A tryptophan sits in a β-strand of the target, oxalocrotonate tautomerase from Mycenaceae, beside a helix that presents a methionine among charged side chains. Strand and helix together form the site for a 68-residue minibinder. All the structures and binding effects described here come from computation, and none has been measured.

The target sequence is: MPLHRFFVPTGLYTPEDKTAIAEAVTKLYSNPPISLPPSYVVVLFIELEKGNFFSGGKAIDGMARITIEHTARNFAPDDAARKRSFMDRYEKVIAPFTKNRGINWEVTVVDTDVSSLELSSKISLIVGLNRSFSGT

The starting binder is: MEIIRRVGNPEVGVVVEVVLTRQARVRAWWRQGDRWTLLRDEQVPPETALEAFNRIRQEALAEARRRR

The binder's first strand runs antiparallel to the target strand, with binder E2, I4, R6 and G8 making backbone hydrogen bonds to target D111, V109, V107 and W105, respectively. Side chains tie this pairing to the helix: binder I4 lies against target K83 and M87, binder E2 forms a salt bridge with target K83, and binder R6 bridges to target D88 and E91. Each step makes a few swaps in the incumbent, the best design so far, and is judged against it.

Step 1 places I3V and N9Q in the starting binder, and predicted binding shifts favorably. Both sit in the first strand. The smaller V3 still only grazes the target, while the longer Q9 settles against target N104, which asparagine hardly reached. Elsewhere, binder E2 gains a hydrogen bond to the backbone of target D78 and binder I4 meets target R84, though binder V15 leaves target W105. The gain may reflect a small reseating, and neither swap can take sole credit. Both carry forward.

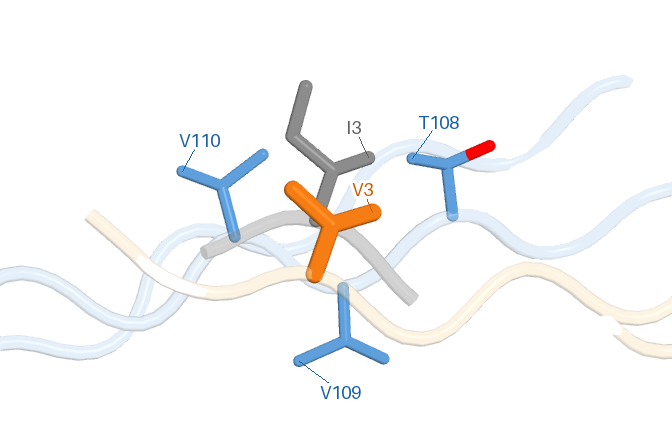
I3V beside target T108, V109 and V110, with the old side chain gray, the new one orange and target residues blue. In every panel, a dashed line is a polar contact in that particular model; the description keeps to bonds found in a majority of the models.

Step 2 tries E2L with E17D. Put simply, the binder is expected to stick far less tightly, and it no longer has a reliable placement. Leucine cannot reproduce binder E2's salt bridge to target K83. Aspartate keeps the charge of binder E17, in the second strand, but has less reach toward target R84. Either loss could be responsible, and the incumbent stays.

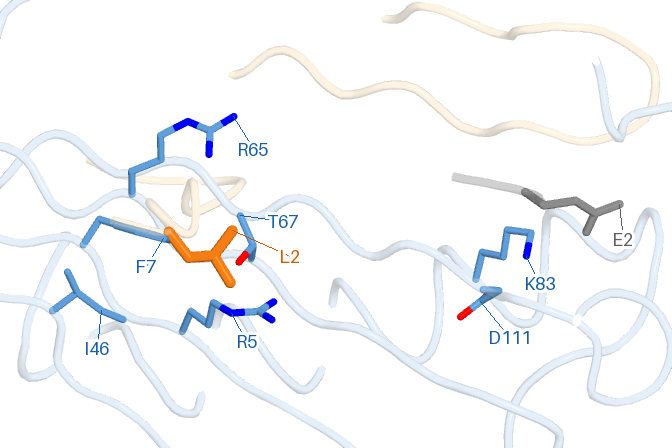
E2L, laid onto the earlier design's pose, with target residues including R65, K83 and D111.

Step 3, E17N with R27Q, seems to hurt predicted binding badly. Binder E17 and third-strand R27 both lie against target R84. Removing R27 should relieve a repulsion between arginines, but the other swap removes the acid that may make their proximity tolerable. With no trustworthy model of the complex, that remains an inference. Neither swap is kept.

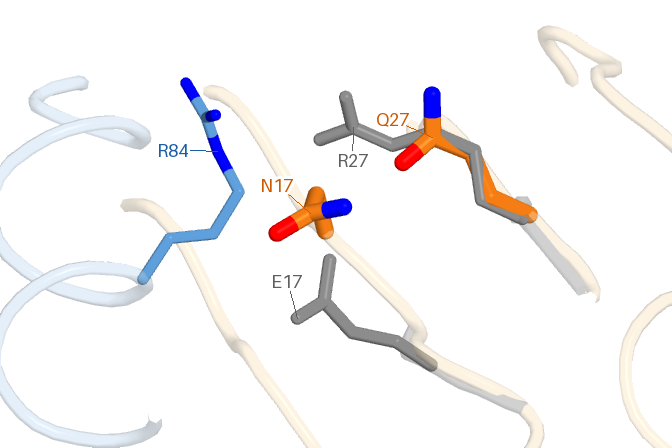
R27Q and E17N, laid onto the earlier design's pose, beside target R84.

After step 4, E2A with T21D, the modelled interface is plausibly far less stable, and the binder's position becomes uncertain. Alanine is too short to fill binder E2's place among target F75, P77 and K83. Binder T21, in a loop, hydrogen-bonds to target D78, so aspartate there would probably set acid against acid. The incumbent stands.

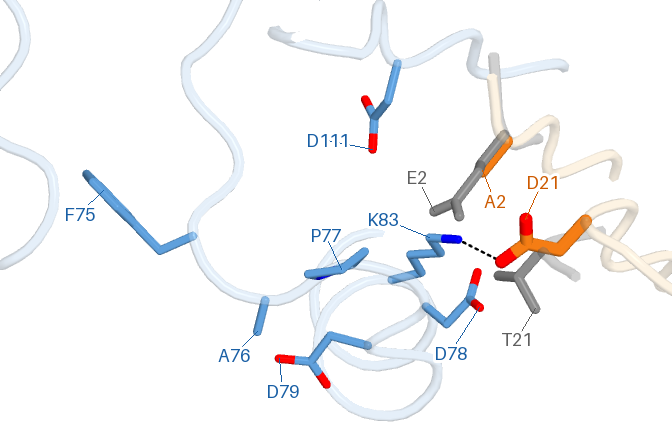
E2A and T21D with target F75 through D79, K83 and D111.

Step 5 brings M1F and E11T, which make a much poorer predicted binder than the incumbent. Binder M1 rests on target V110 at the start of the chain, and binder E11, in a loop, only brushes target G102. A rigid ring may fit less easily than flexible methionine, but these modest contacts do not explain why the variant fails to dock convincingly. Both swaps are dropped.

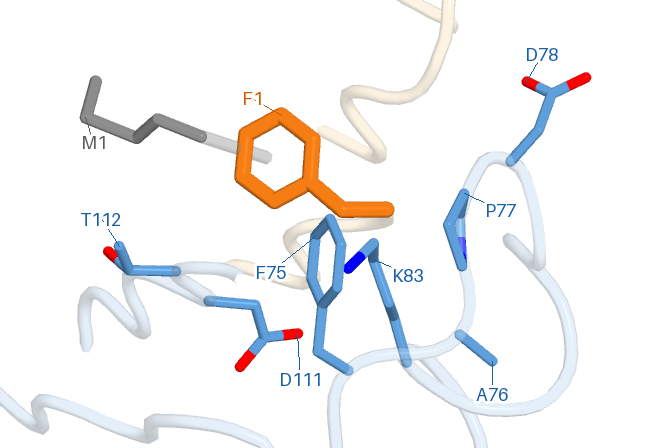
M1F, laid onto the earlier design's pose, with target residues including F75, D111 and T112.

Step 6 puts R5F and P10L into the incumbent, and computed binding shifts sharply for the worse, leaving no dependable pose. Binder R5 lies across target E106 and T108, forming a salt bridge with the glutamate that phenylalanine cannot make. Binder P10, just past the first strand, nestles against target K99 and G102 through N104, where its compact ring may also shape the binder's loop. The pair is discarded.

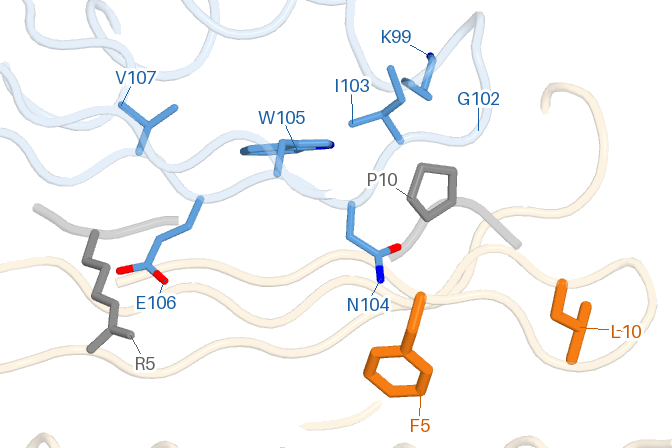
R5F and P10L, laid onto the earlier design's pose, with target K99 and G102 through V107.

Step 7 pairs E2F with A62E, and the binder is predicted to hold on far less tightly. Binder A62 is in the helix and has no steady target contact, so any effect there is probably indirect. Phenylalanine at position 2 offers bulk but no charge for target K83. The complex is too uncertain to inspect, but the result fits the leucine and alanine variants in suggesting a need for the carboxylate. The incumbent is unchanged.

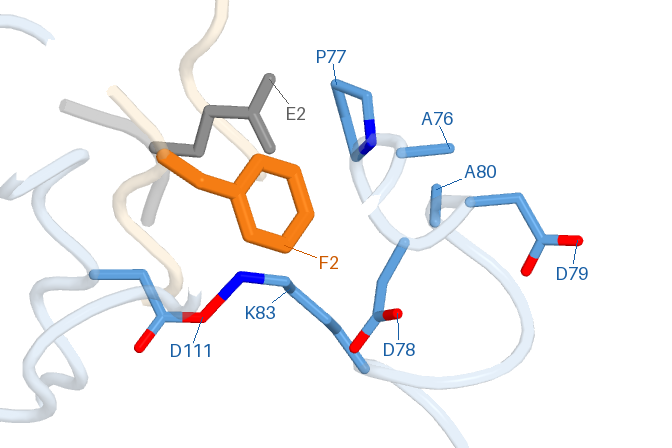
E2F with target A76 through A80, K83 and D111.

Step 8, combining Q9Y, E11D and R22Y, seems to help predicted binding. Binder Y9 leans on target N104 as glutamine did, and the glancing contact of binder residue 11 moves from target G102 to N104. In the loop after the second strand, binder Y22 stays against target D78 and hydrogen-bonds to it, where arginine had a hydrogen bond involving backbone. The contacts change too little to identify the source of the gain. All three swaps enter the incumbent.

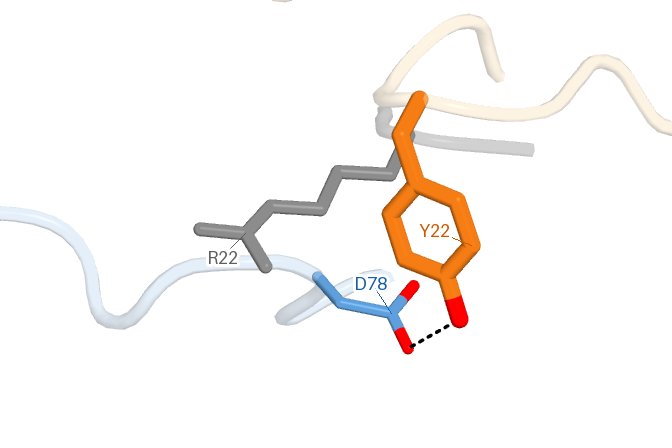
R22Y beside target D78.

After step 9, P10L with V19N, the computed interface is plausibly much less stable, with no clear docking arrangement. Leucine again replaces the proline fitted against target K99 and G102 through N104. Binder V19, in the second strand, covers target A80, a small nonpolar surface that an amide should suit poorly. P10L has now accompanied two large setbacks, though never alone. Neither swap is retained.

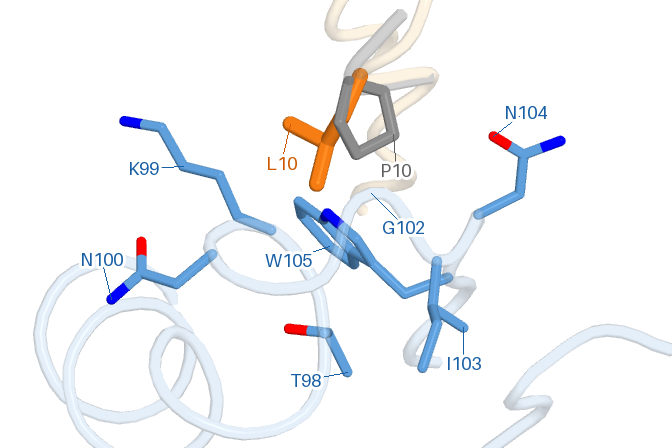
P10L, laid onto the earlier design's pose, with target residues including K99, G102, I103 and N104.

Step 10 introduces R5K, Y9E and R27W, giving a poorer predicted binder than the incumbent. Binder K5 preserves arginine's salt bridge to target E106 and hydrogen bond to target T108, and binder E9 still meets target N104. Binder W27, however, loses the contact arginine had with target R84, which binder W36 now touches. Binder I4 also loses its packing against target R84 and V109, and binder V19 leaves target A80. That loosening could explain the decline, whichever swap causes it. The incumbent remains.

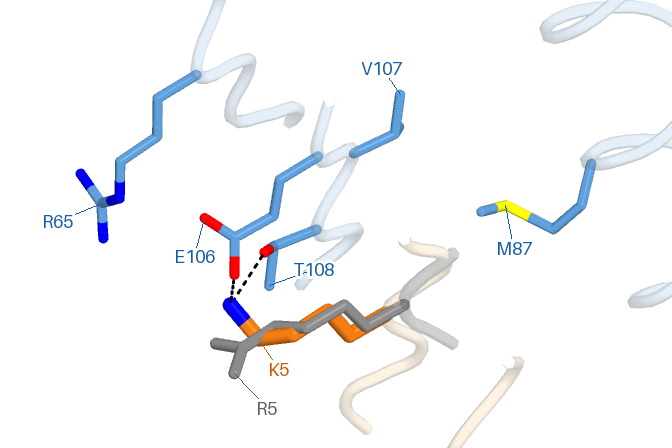
R5K with target R65, M87, E106, V107 and T108.

Step 11 places R6Y, Y9F and E17K in the incumbent, with a strongly unfavorable shift in predicted binding and no credible pose. Binder R6 lays its long side chain against target M87 and W105 and pairs its charge with target D88 and E91; tyrosine could imitate only the packing. Binder E17 forms a salt bridge with target R84 in this incumbent, so lysine would turn attraction into repulsion. Losing a hydroxyl beside target N104 looks milder, but the effects cannot be separated. All three are set aside.

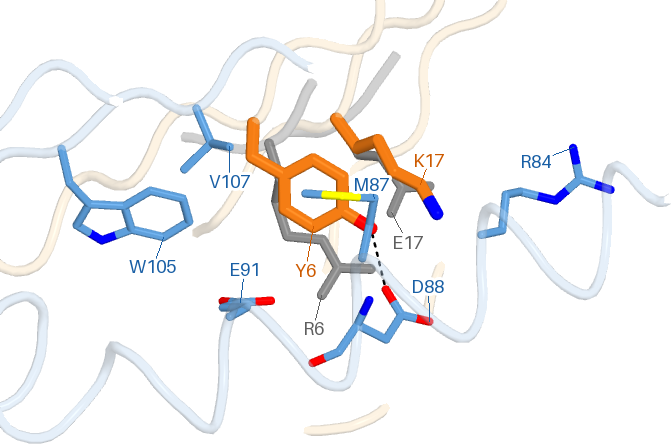
R6Y and E17K with target R84, M87, D88, E91, W105 and V107.

Step 12 tries D11G with E17Y. In short, the binder is expected to grip far more weakly, and where it sits is unresolved. Binder D11 only skims target N104, although glycine could make the loop floppier. Tyrosine at binder position 17 might stack on target R84 but cannot keep the salt bridge. The incumbent holds.

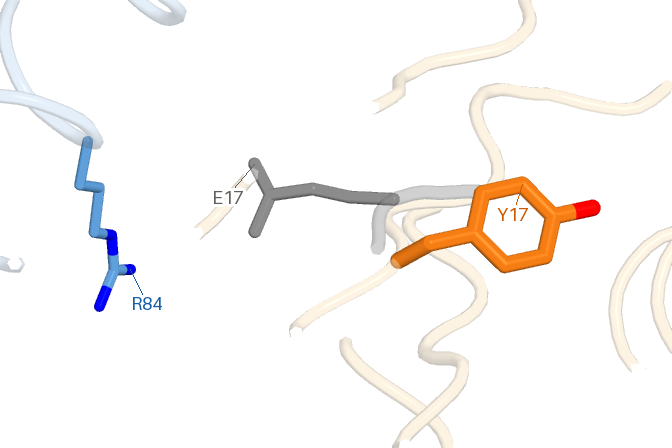
E17Y beside target R84.

Step 13, M1Q with Y22R, appears to help computed binding. Binder Q1 keeps methionine's contact with target V110, and adds a hydrogen bond to target T112. The restored binder R22 now forms a salt bridge with target D78, and binder E2 regains contact with target F75. The new polar links plausibly contribute, and both swaps are kept. Since position 22 has changed in both directions within improving steps, neither arginine nor tyrosine is established as superior.

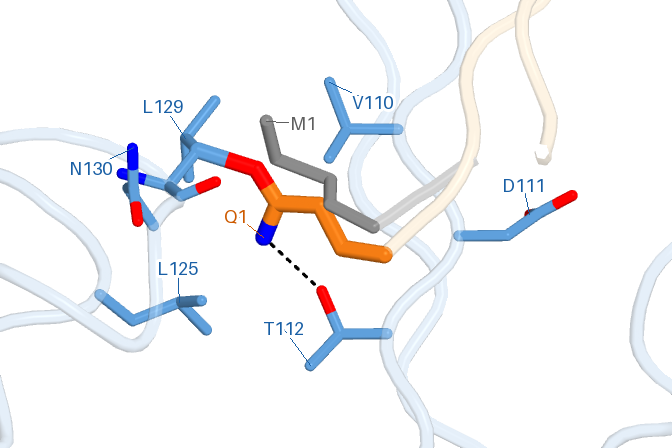
M1Q with target residues including V110, D111 and T112.

After step 14, V7I, E17I and R22K, the predicted interface is plausibly far less stable, and the binder cannot be placed with confidence. Isoleucine adds bulk where binder V7 meets target E106, and lysine keeps the charge facing target D78 but changes its hydrogen-bonding geometry. Binder E17 is again removed from beside target R84, which makes it a recurring suspect without isolating it. None of these is adopted.

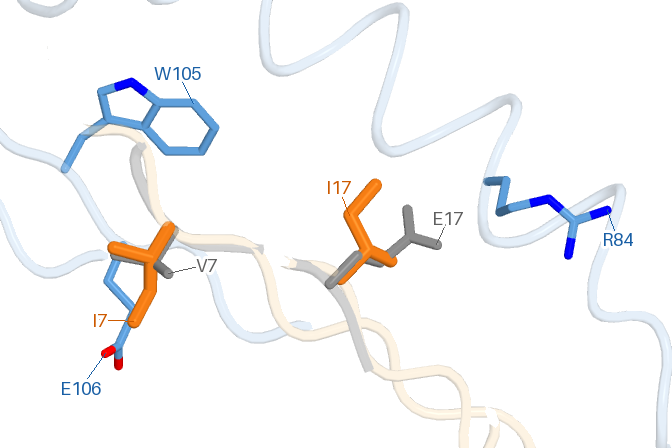
V7I and E17I, laid onto the earlier design's pose, with target R84, W105 and E106.

Step 15 combines R5E and R6M, making a far poorer predicted binder than the incumbent, with no settled binding mode. Glutamate at binder position 5 would face target E106 with the same charge, which any attraction to target R65 may not offset. Methionine could still lie on target M87 and W105, but gives up the bridges to target D88 and E91. The incumbent keeps both arginines.

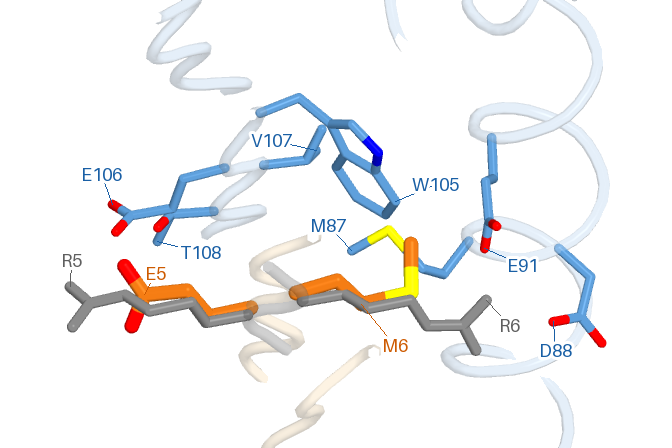
R6M and R5E, laid onto the earlier design's pose, with target residues including M87, D88, E91, W105 and E106.

Step 16 puts V7L and T21W into the incumbent, and expected binding shifts very unfavorably. Leucine is larger than valine and less inclined to form a strand, which may matter beside target E106. Tryptophan would probably crowd the spot where the small binder T21 touches target K83 and hydrogen-bonds to target D78. No well-defined complex emerges to distinguish these explanations, and the swaps are rejected.

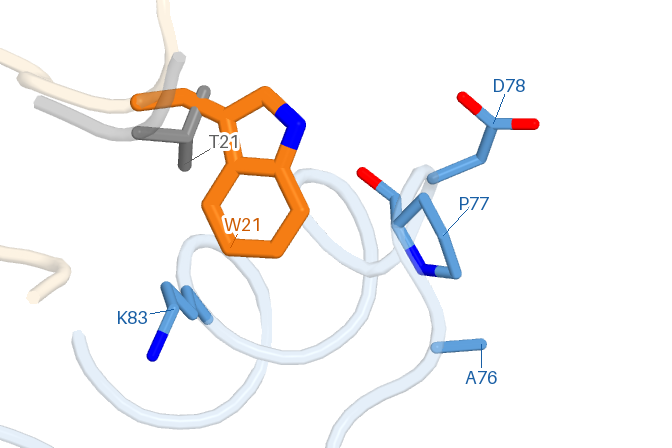
T21W with target A76, P77, D78 and K83.

The best design overall is the incumbent from step 13: QEVIRRVGYPDVGVVVEVVLTRQARVRAWWRQGDRWTLLRDEQVPPETALEAFNRIRQEALAEARRRR

It differs from the start by M1Q, I3V, N9Y and E11D. It is predicted to bind far better, and its interface is modelled with confidence.

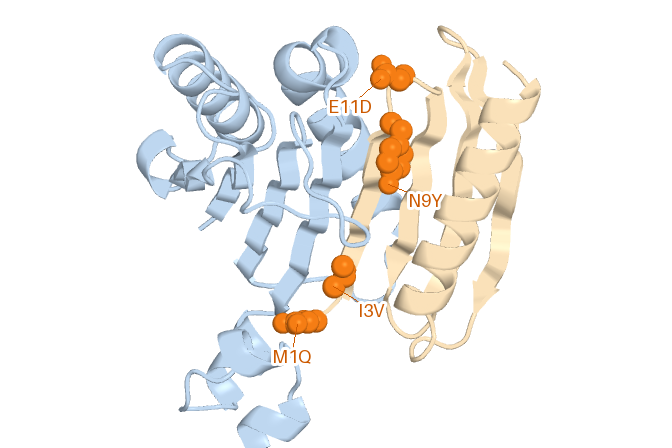
The final complex, with the target pale blue, the binder pale orange and side chains that differ from the start as orange spheres.

The predictions favor a binder that pairs a strand with target W105 through D111 and complements the surrounding charges. Because swaps always came in groups, the preferences at single positions are inferences. Along that binder strand, they point to glutamate at 2 for target K83, a hydrophobic residue at 4 for target M87 and V109, a positive charge at 5 for target E106, and arginine at 6 to span target M87, W105, D88 and E91, followed by valine at 7 and proline at 10.

Facing the target helix and the loop before it, the favored binder has glutamate at 17 beside target R84, a small nonpolar residue at 19 over target A80, threonine at 21 and arginine or tyrosine at 22 for target D78, and arginine at 31 for target E91. Binder positions 1, 3, 9, 11 and 22 offer the most apparent room for change. The predictions argue against removing or reversing the complementary charges at binder positions 2, 5, 6 and 17, shortening E17, or putting larger side chains at 7, 10 and 21.